The site in question on MarA, the multiple antibiotic resistance protein of Shigella flexneri, poses a problem of mixed chemistry. Leucine, methionine and proline lie among glutamines, threonines, a histidine and a lysine, spread over helices and loops. A binder has to cover the greasy groups while compensating any polar group it strips of water, and our candidate is a helical minibinder of 65 residues. All structures and binding effects here are computed, and none is measured.

The target sequence: MSRRNTDAITIHSILDWIEDNLESPLSLEKVSERSGYSKWHLQRMFKKETGHSLGQYIRSRKMTEIAQKLKESNEPILYLAERYGFESQQTLTRTFKNYFDVPPHKYRMTNMQGESRFLHPLNHYNS

The starting binder: SFEAFLDGLTDEQLDELEERVDSLANAVTQAKPGSPERREALRAYDAVDTVVTEKYRRQKRRRAQ

This is the structural model for those sequences.
Amino acid sequence: MSRRNTDAITIHSILDWIEDNLESPLSLEKVSERSGYSKWHLQRMFKKETGHSLGQYIRSRKMTEIAQKLKESNEPILYLAERYGFESQQTLTRTFKNYFDVPPHKYRMTNMQGESRFLHPLNHYNS
Amino acid sequence: SFEAFLDGLTDEQLDELEERVDSLANAVTQAKPGSPERREALRAYDAVDTVVTEKYRRQKRRRAQ
């Protein structure tokens, strides 16, 4: 099996693992440890195969899931921050504002059009 | 009334309330689980969180008109 085929299989496995672990302290370090690749090699391979930096992908996926949960429930933002592995609600609020240009409370209570910034799981790609 | 109070909040005051929500959330996280300190911090958090949430909900209703 060629090295490119091996890299594609590895990236698919990484994408599956990311989806299963979004509700945890998920980081480049954790993915590197899990995959057995150095952080440098992992970032190059992930970017080449997906078009996204690994860190950007994880952040986008967490922001997308949080945005959907904000609309689906009245769960306190404090608990969302804990569930998705943010150091604090303040960190989640800052990250969310940077990503969607609105704070989470405002996003939840308005008909803001954040869906254009959603990033859906890449492991759901049709073959 | 609560609605009049919400209508009187400036954007700067709303930003200050957002910062206070974050500070109260930190106090909840730092408090020992099950302690009176944590329960009190949670009550304060819920109160300020409600004000911020209801301000944004009221802004939504006004834009829809």
């Amino acid at each position: 099996m060629s090295r490119r085929n091996t890299d594609a299989i590895t990236i698919h496995s990484i994408l599956d693992w990311i989806e299963d672990n979004l509700e945890s302290p998920l980081s480049l370090e954790k993915v590197s440890e899990r995959s057995g690749y150095s952080k440098w090699h992992l970032q190059r391979m992930f970017k080449k195969e997906t078009g996204h930096s690994l860190g950007q992908y994880i952040r986008s996926r967490k922001m997308t899931e949080i945005a959907q949960k904000l609309k689906e429930s009245n769960e306190p933002i404090l608990y969302l921050a804990e569930r998705y592995g943010f150091e604090s609600q303040q960190t989640l609020t800052r990250t969310f504002k940077n990503y969607f240009d609105v704070p989470p409370h405002k996003y939840r209570m308005t008909n803001m059009q954040g869906e254009s910034r959603f990033l859906h799981p890449l492991n759901h790609y049709n073959s | 009334s609560f609605e009049a109070f919400l209508d009187g909040l400036t954007d700067e005051q709303l930003d200050e309330l957002e910062e206070r929500v974050d500070s109260l959330a930190n106090a909840v996280t730092q408090a020992k689980p099950g302690s009176p300190e944590r329960r009190e911090a949670l009550r304060a958090y819920d109160a300020v969180d409600t004000v911020v949430t209801e301000k944004y909900r009221r802004q939504k209703r006004r834009r829809a008109q």

We look first at Asp22 to Ile, in the binder's second helix, together with Tyr56 to Arg, in its third, and the prediction is reduced binding. One edit trades a carboxylate for a branched hydrocarbon, and the other trades an aromatic ring for a flexible cation. Neither the starting binder nor this mutant can be placed reliably on MarA, so there are no contacts to compare, and we cannot divide the blame between the edits. The starting binder remains the parent sequence, the best design so far and the one on which the next mutant is built.

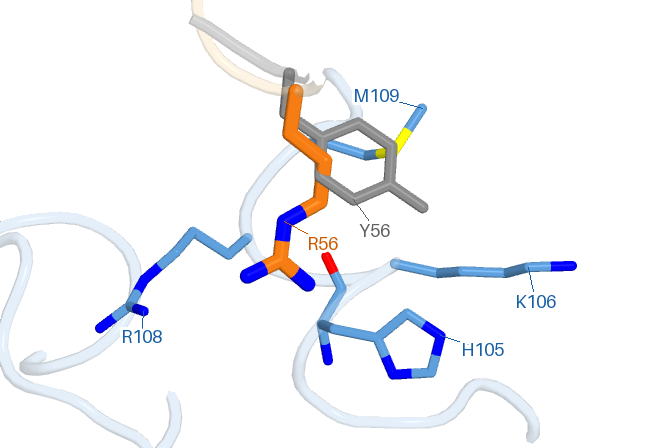
Binder Tyr56 to Arg, with the old binder laid onto the new pose, showing the old side chain in gray, the new one in orange and target His105, Lys106, Arg108 and Met109 in blue. Dashes in these pictures mark polar contacts in a single prediction; some don't hold up in repeat predictions, and the text doesn't count them.

Against the parent sequence, Arg57 to Ile likely loses on binding. This edit in the third helix removes a positive charge and introduces a beta-branched side chain, which helices generally accommodate less readily than arginine. The docking is uncertain before and after, so I cannot tie the loss to any contact.

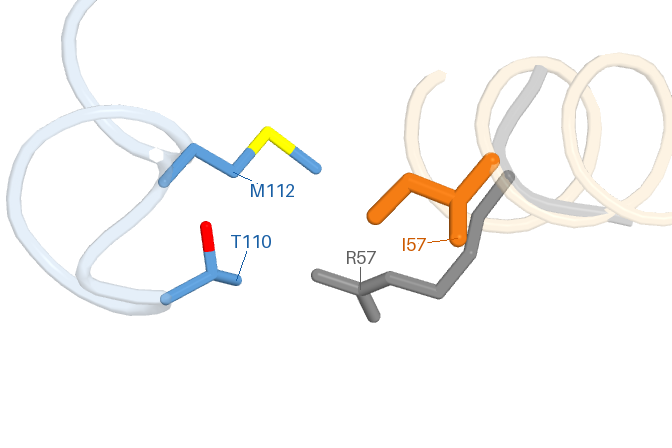
Binder Arg57 to Ile, with the old binder superposed on the new pose and target Thr110 and Met112 drawn.

If Tyr45 to Phe is engineered into the third helix, MarA is expected to find the binder a looser partner. The ring stays and only the hydroxyl goes, which suggests that this polar group is useful. With no trustworthy arrangement of the two chains, we cannot assign it a partner from this comparison.

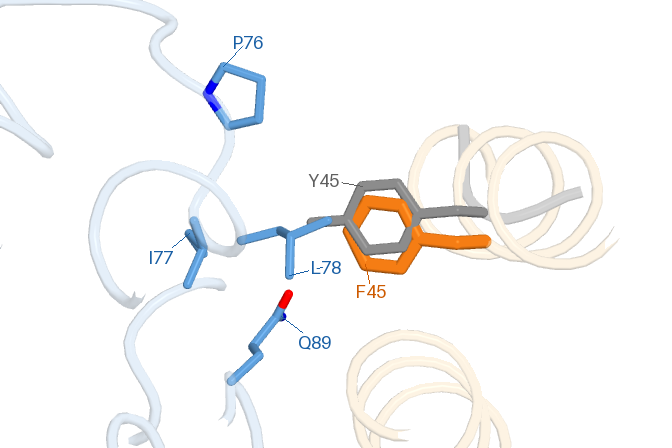
Binder Tyr45 to Phe, shown with target Pro76, Ile77, Leu78 and Gln89.

The mutant pairing Val28 to Phe with Tyr45 to Phe is one to drop, as it is predicted to bind worse than the parent sequence. A larger hydrophobe on the second helix thus fails to rescue a binder lacking that hydroxyl. The complex is still poorly defined, and the effect of binder Phe28 alone is unknown.

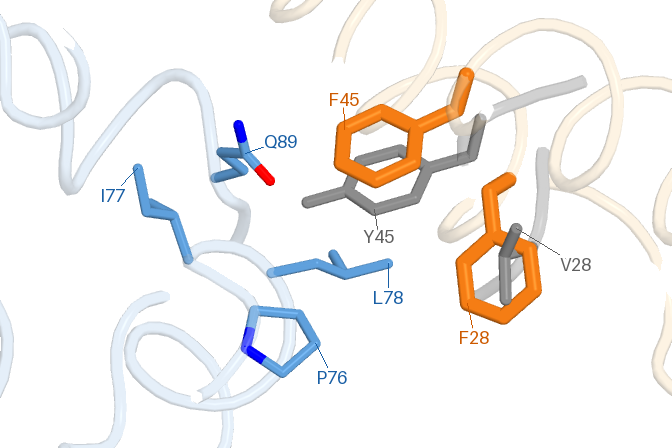
Binder Val28 to Phe and Tyr45 to Phe, shown with target Pro76, Ile77, Leu78 and Gln89.

Next we look at Tyr45 to Leu, where the computed call is weaker binding. Leucine suits a helix and keeps some hydrophobic bulk, but it has neither ring nor hydroxyl. Since phenylalanine also falls short, I infer that hydrophobicity alone does not satisfy this position, although there is again no dependable geometry to check that against.

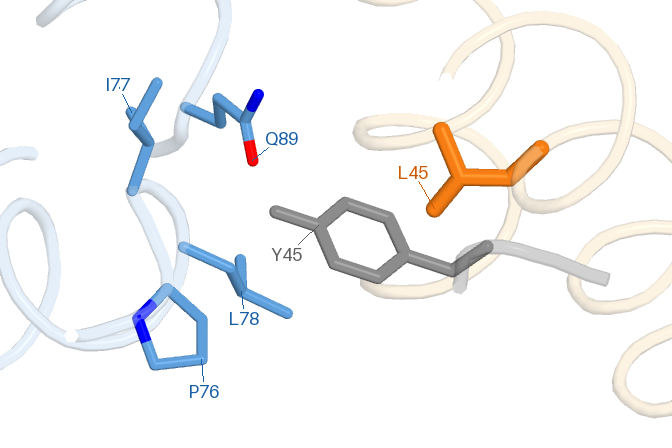
Binder Tyr45 to Leu, shown with target Pro76, Ile77, Leu78 and Gln89.

Set against the parent sequence, Ala25 to Phe is predicted to lose on binding. A methyl group on the second helix becomes a benzyl group, which needs much more room. Crowding is a possible cause, but neither version settles convincingly on the target, and we keep the alanine.

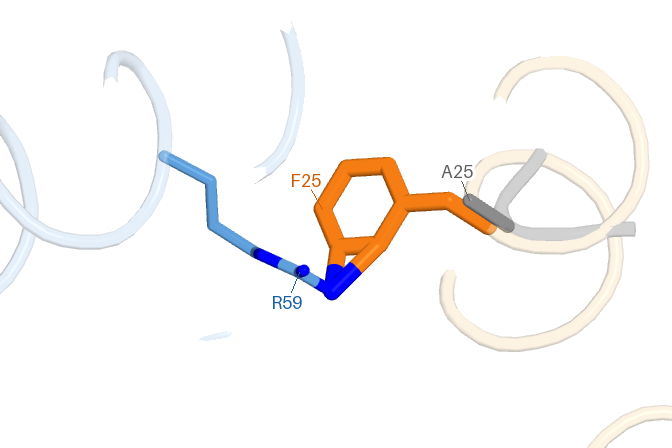
Binder Ala25 to Phe, with the old binder superposed on the new pose and target Arg59 drawn.

With Val21 to Ser built into the second helix, the target is predicted to find the binder a far tighter partner. The complex now takes on a well-defined arrangement, in which binder Ser21 forms a hydrogen bond to target Gln89. A glutamine amide can both donate and accept hydrogen bonds, so a small hydroxyl complements it in a way that valine's methyl groups cannot. The gain may come from that bond, from the smaller side chain letting the helix approach, or from both. This mutant becomes the parent sequence.

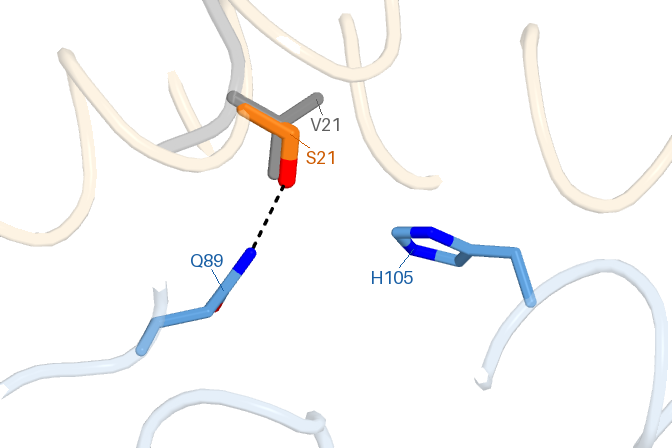
Binder Val21 to Ser, shown with target Gln89 and His105.

The Lys60 to Ala mutant is a keeper, modelled as binding the target better. In the third helix, the binder's lysine lies against target Met109 and Thr110 and hydrogen bonds to Asn111, whereas alanine retains only the contact with Thr110. Losing interactions does not by itself explain an improvement. Perhaps immobilizing and partly desolvating a lysine costs more than those contacts repay, or perhaps alanine steadies the helix. Ala60 is carried forward with Ser21.

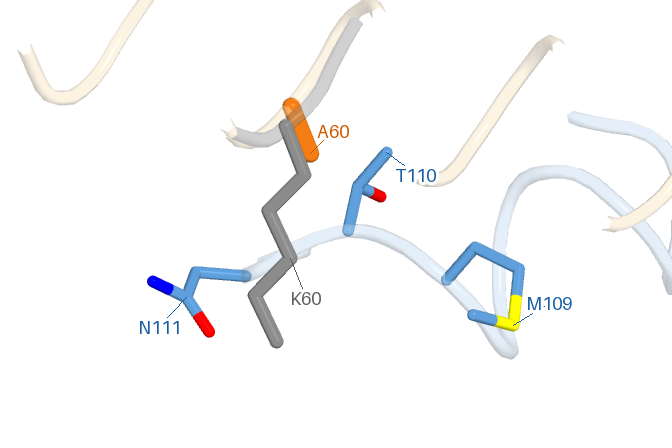
Binder Lys60 to Ala, shown with target Met109, Thr110 and Asn111.

Turning to Arg63 to Ala with Ala64 to Gln, at the end of the third helix, we get a prediction of essentially unchanged binding. Binder Arg63 sits near target Lys106, another positive charge, and the alanine replacing it has no lasting contact with MarA. Position 64 makes none in either form. Removing a repulsion sounds helpful, but flexible charges near a chain terminus may already be well screened by water. Neither edit is retained.

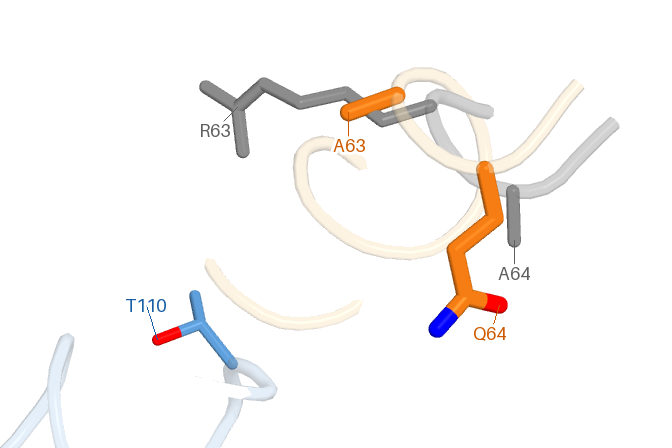
Binder Arg63 to Ala and Ala64 to Gln, shown with target Thr110.

Against the parent sequence, Glu19 to Asp likely ties on binding. The edit shortens an acidic side chain on the second helix, and neither version engages the target persistently. Farther off, binder Ala60 loses its contact with target Thr110, which suggests that this small contact contributes little. The parent sequence keeps Glu19.

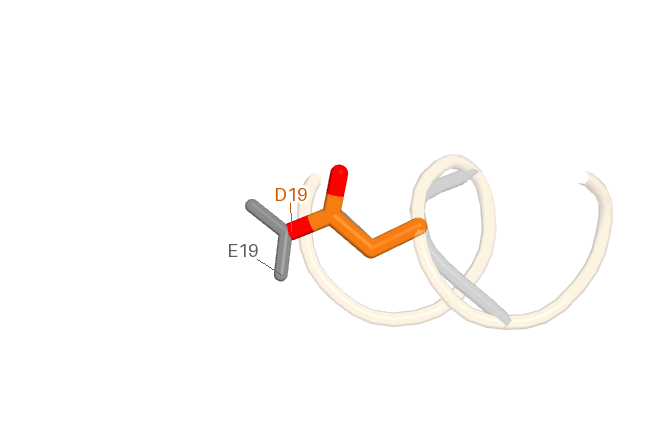
Binder Glu19 to Asp, with no target residue near enough to be drawn.

If Glu16 to Ala and Val52 to Ile go in together, MarA is expected to find the binder a tighter partner. Position 16, in the second helix, has no stable contact with the target before or after. Position 52, in the third, rests against target His105 in both forms, and isoleucine's extra carbon may fit the imidazole ring more snugly. Alanine could equally help by favoring the helix or removing a charge, so neither edit can claim the credit alone. Both enter the parent sequence.

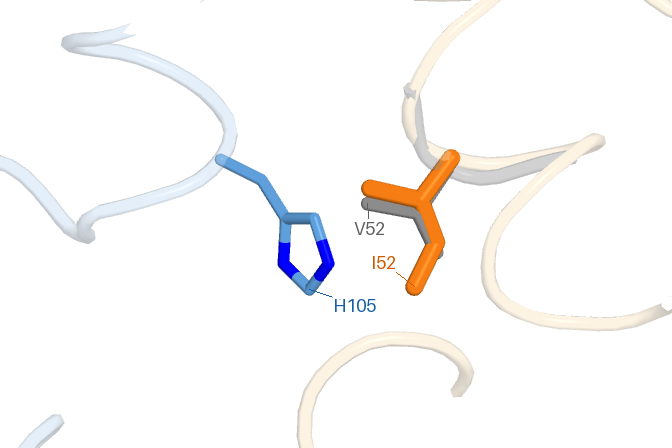
Binder Val52 to Ile, shown with target His105.

The Thr53 to Val mutant is one to discard, with weaker computed binding. These side chains have nearly the same shape, and from the third helix both lean on target Met109. One might expect a methyl in place of a hydroxyl to suit methionine, so the contacts leave the loss unexplained. The hydroxyl may be useful for local solvation or for the binder's own structure.

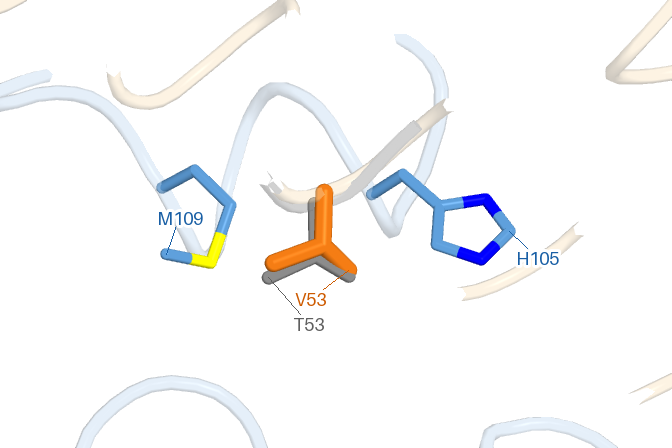
Binder Thr53 to Val, shown with target His105 and Met109.

We look now at Asp49 to Tyr, also in the third helix, and the predicted call is no real change in binding. The aspartate hydrogen bonds to target His105. Tyrosine instead lies against that histidine and reaches target Arg108 with a hydrogen bond, while binder Tyr56 loses its contact with target Met109. I read this as a roughly even exchange of interactions, and Asp49 stays.

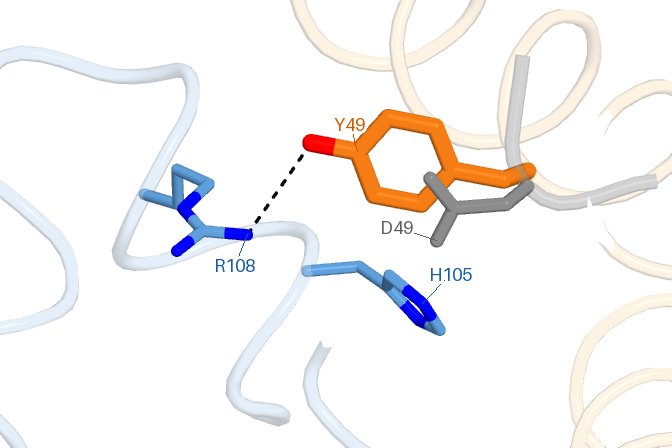
Binder Asp49 to Tyr, shown with target His105 and Arg108.

Compared with the parent sequence, Tyr56 to Phe is predicted to lose on binding by a wide margin. Either ring, projecting from the third helix, contacts target His105, Lys106 and Met109. The visible difference lies on the second helix, where binder Glu18 no longer nestles against His105. The tyrosine hydroxyl shows no hydrogen bond to the target, so the size of the loss is hard to explain directly. It may help position the side chains gathered around the histidine, and we keep it.

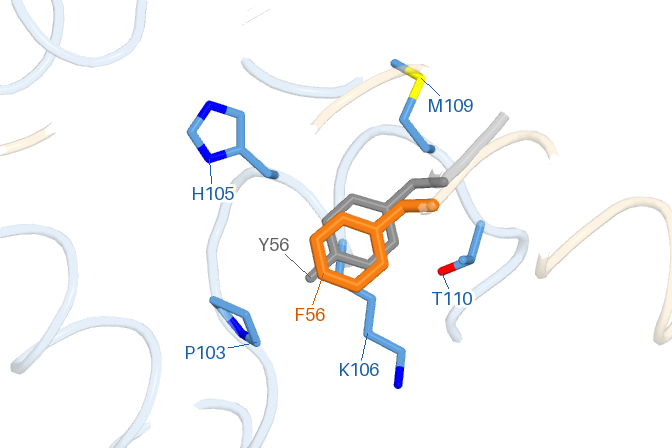
Binder Tyr56 to Phe, shown with target Pro103, His105, Lys106, Met109 and Thr110.

Put Thr29 to Arg into the second helix, and the target is expected to hold the binder about as tightly as before. Threonine only grazes target Leu78. The longer arginine extends toward target Glu82, Phe86, Glu87 and Ser88, but merely brushes them. Such glancing encounters are probably too loose to pay, even between opposite charges, and the edit is left behind.

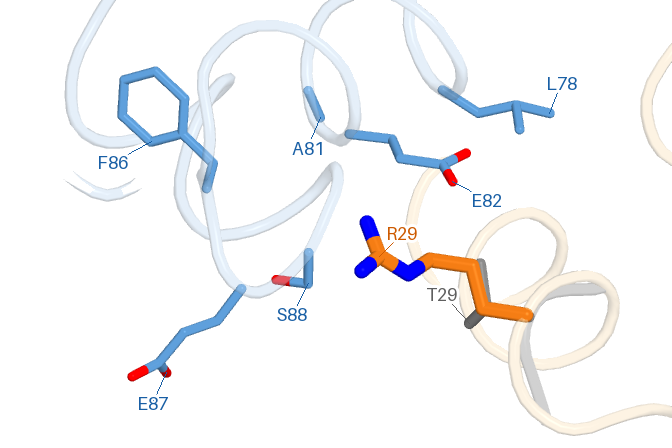
Binder Thr29 to Arg, shown with target Leu78, Ala81, Glu82, Phe86, Glu87 and Ser88.

The mutant combining Glu18 to Asp with Tyr56 to Phe is one to drop, modelled as binding far worse. Binder Glu18 lies against target Pro103 and His105 and hydrogen bonds to the histidine. Aspartate, shorter by a methylene, preserves the bond but gives up the packing, while binder Phe56 still meets target His105, Lys106 and Met109. Tyr56 to Phe is already very costly alone, so we cannot assign a separate penalty to Asp18. Both mutants do lose the packing of position 18 against the histidine, which hints that it matters.

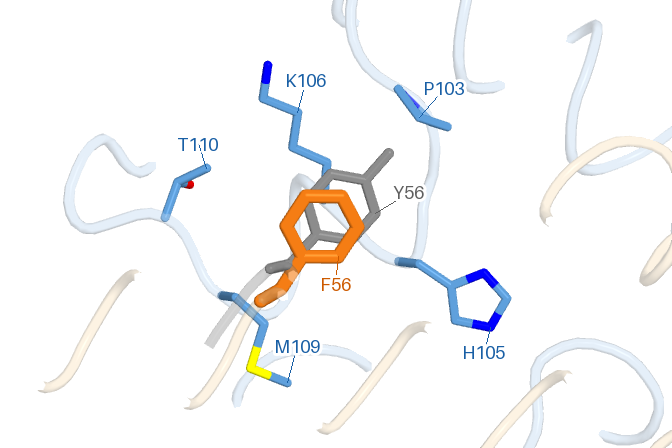
Binder Tyr56 to Phe in the double mutant, shown with target Pro103, His105, Lys106, Met109 and Thr110.

Looking at Asp22 to Pro, we get a prediction of reduced binding. The binder's aspartate hydrogen bonds to target Gln89 and Thr93 and sits against Gln90, and proline keeps only the Gln90 contact. Proline also lacks the backbone amide hydrogen that a helix normally uses, so the loss plausibly combines missing polar bonds with strain in the second helix. The parent sequence stands.

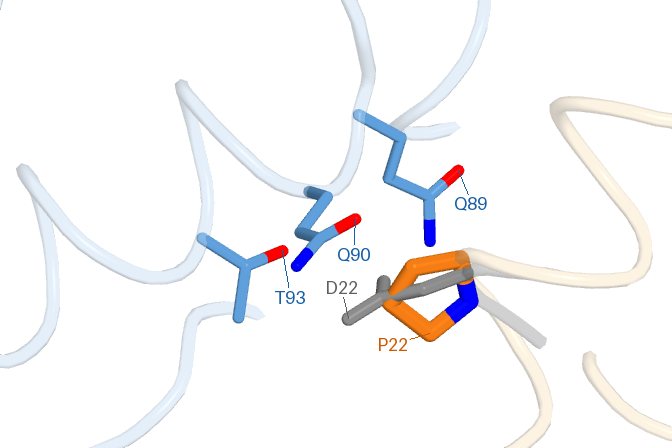
Binder Asp22 to Pro, shown with target Gln89, Gln90 and Thr93.

The best design overall therefore carries Glu16 to Ala, Val21 to Ser, Val52 to Ile and Lys60 to Ala. It is predicted to bind far better than the starting binder, and its interface is modelled with confidence.

The final binder: SFEAFLDGLTDEQLDALEERSDSLANAVTQAKPGSPERREALRAYDAVDTVITEKYRRQARRRAQ

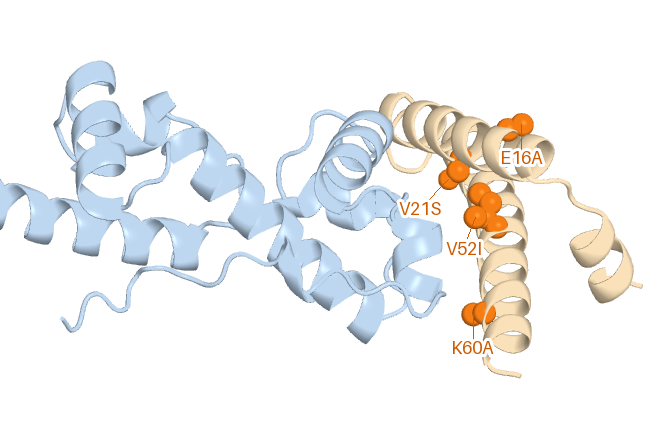
The whole final complex, with the target in pale blue, the binder in pale orange and the side chains that differ from the start as orange spheres.

What the predictions favor against MarA is a pair of helices that supplies polar partners as well as packing. Around target Gln89, that means a small hydroxyl at binder position 21 and an aspartate at 22, which also reaches target Thr93. Binder Tyr45 contacts target Leu78 and Gln89 and hydrogen bonds to both, through the backbone in the leucine's case, which may explain why phenylalanine and leucine are poorer choices at 45. Binder Ala25 and Val28 add compact hydrophobic cover for Leu78.

Around target His105, the favored binder has a glutamate at 18 that both packs and hydrogen bonds, an aliphatic side chain such as isoleucine at 52, aspartate or tyrosine at 49, and above all tyrosine at 56. That ring continues onto target Met109, alongside binder Thr53 and Arg57, while alanine is preferred to lysine at 60.

The predictions argue against removing the hydroxyls at binder positions 45, 53 and 56, and against proline at 22, phenylalanine at 25 or isoleucine at 57, though the edits at 25, 45 and 57 are judged without a reliable complex. Adding a charge at 29 or removing one at 63 brings no evident gain. They favor keeping polar groups among the packing residues, even where a purely hydrophobic side chain of similar shape appears to fit.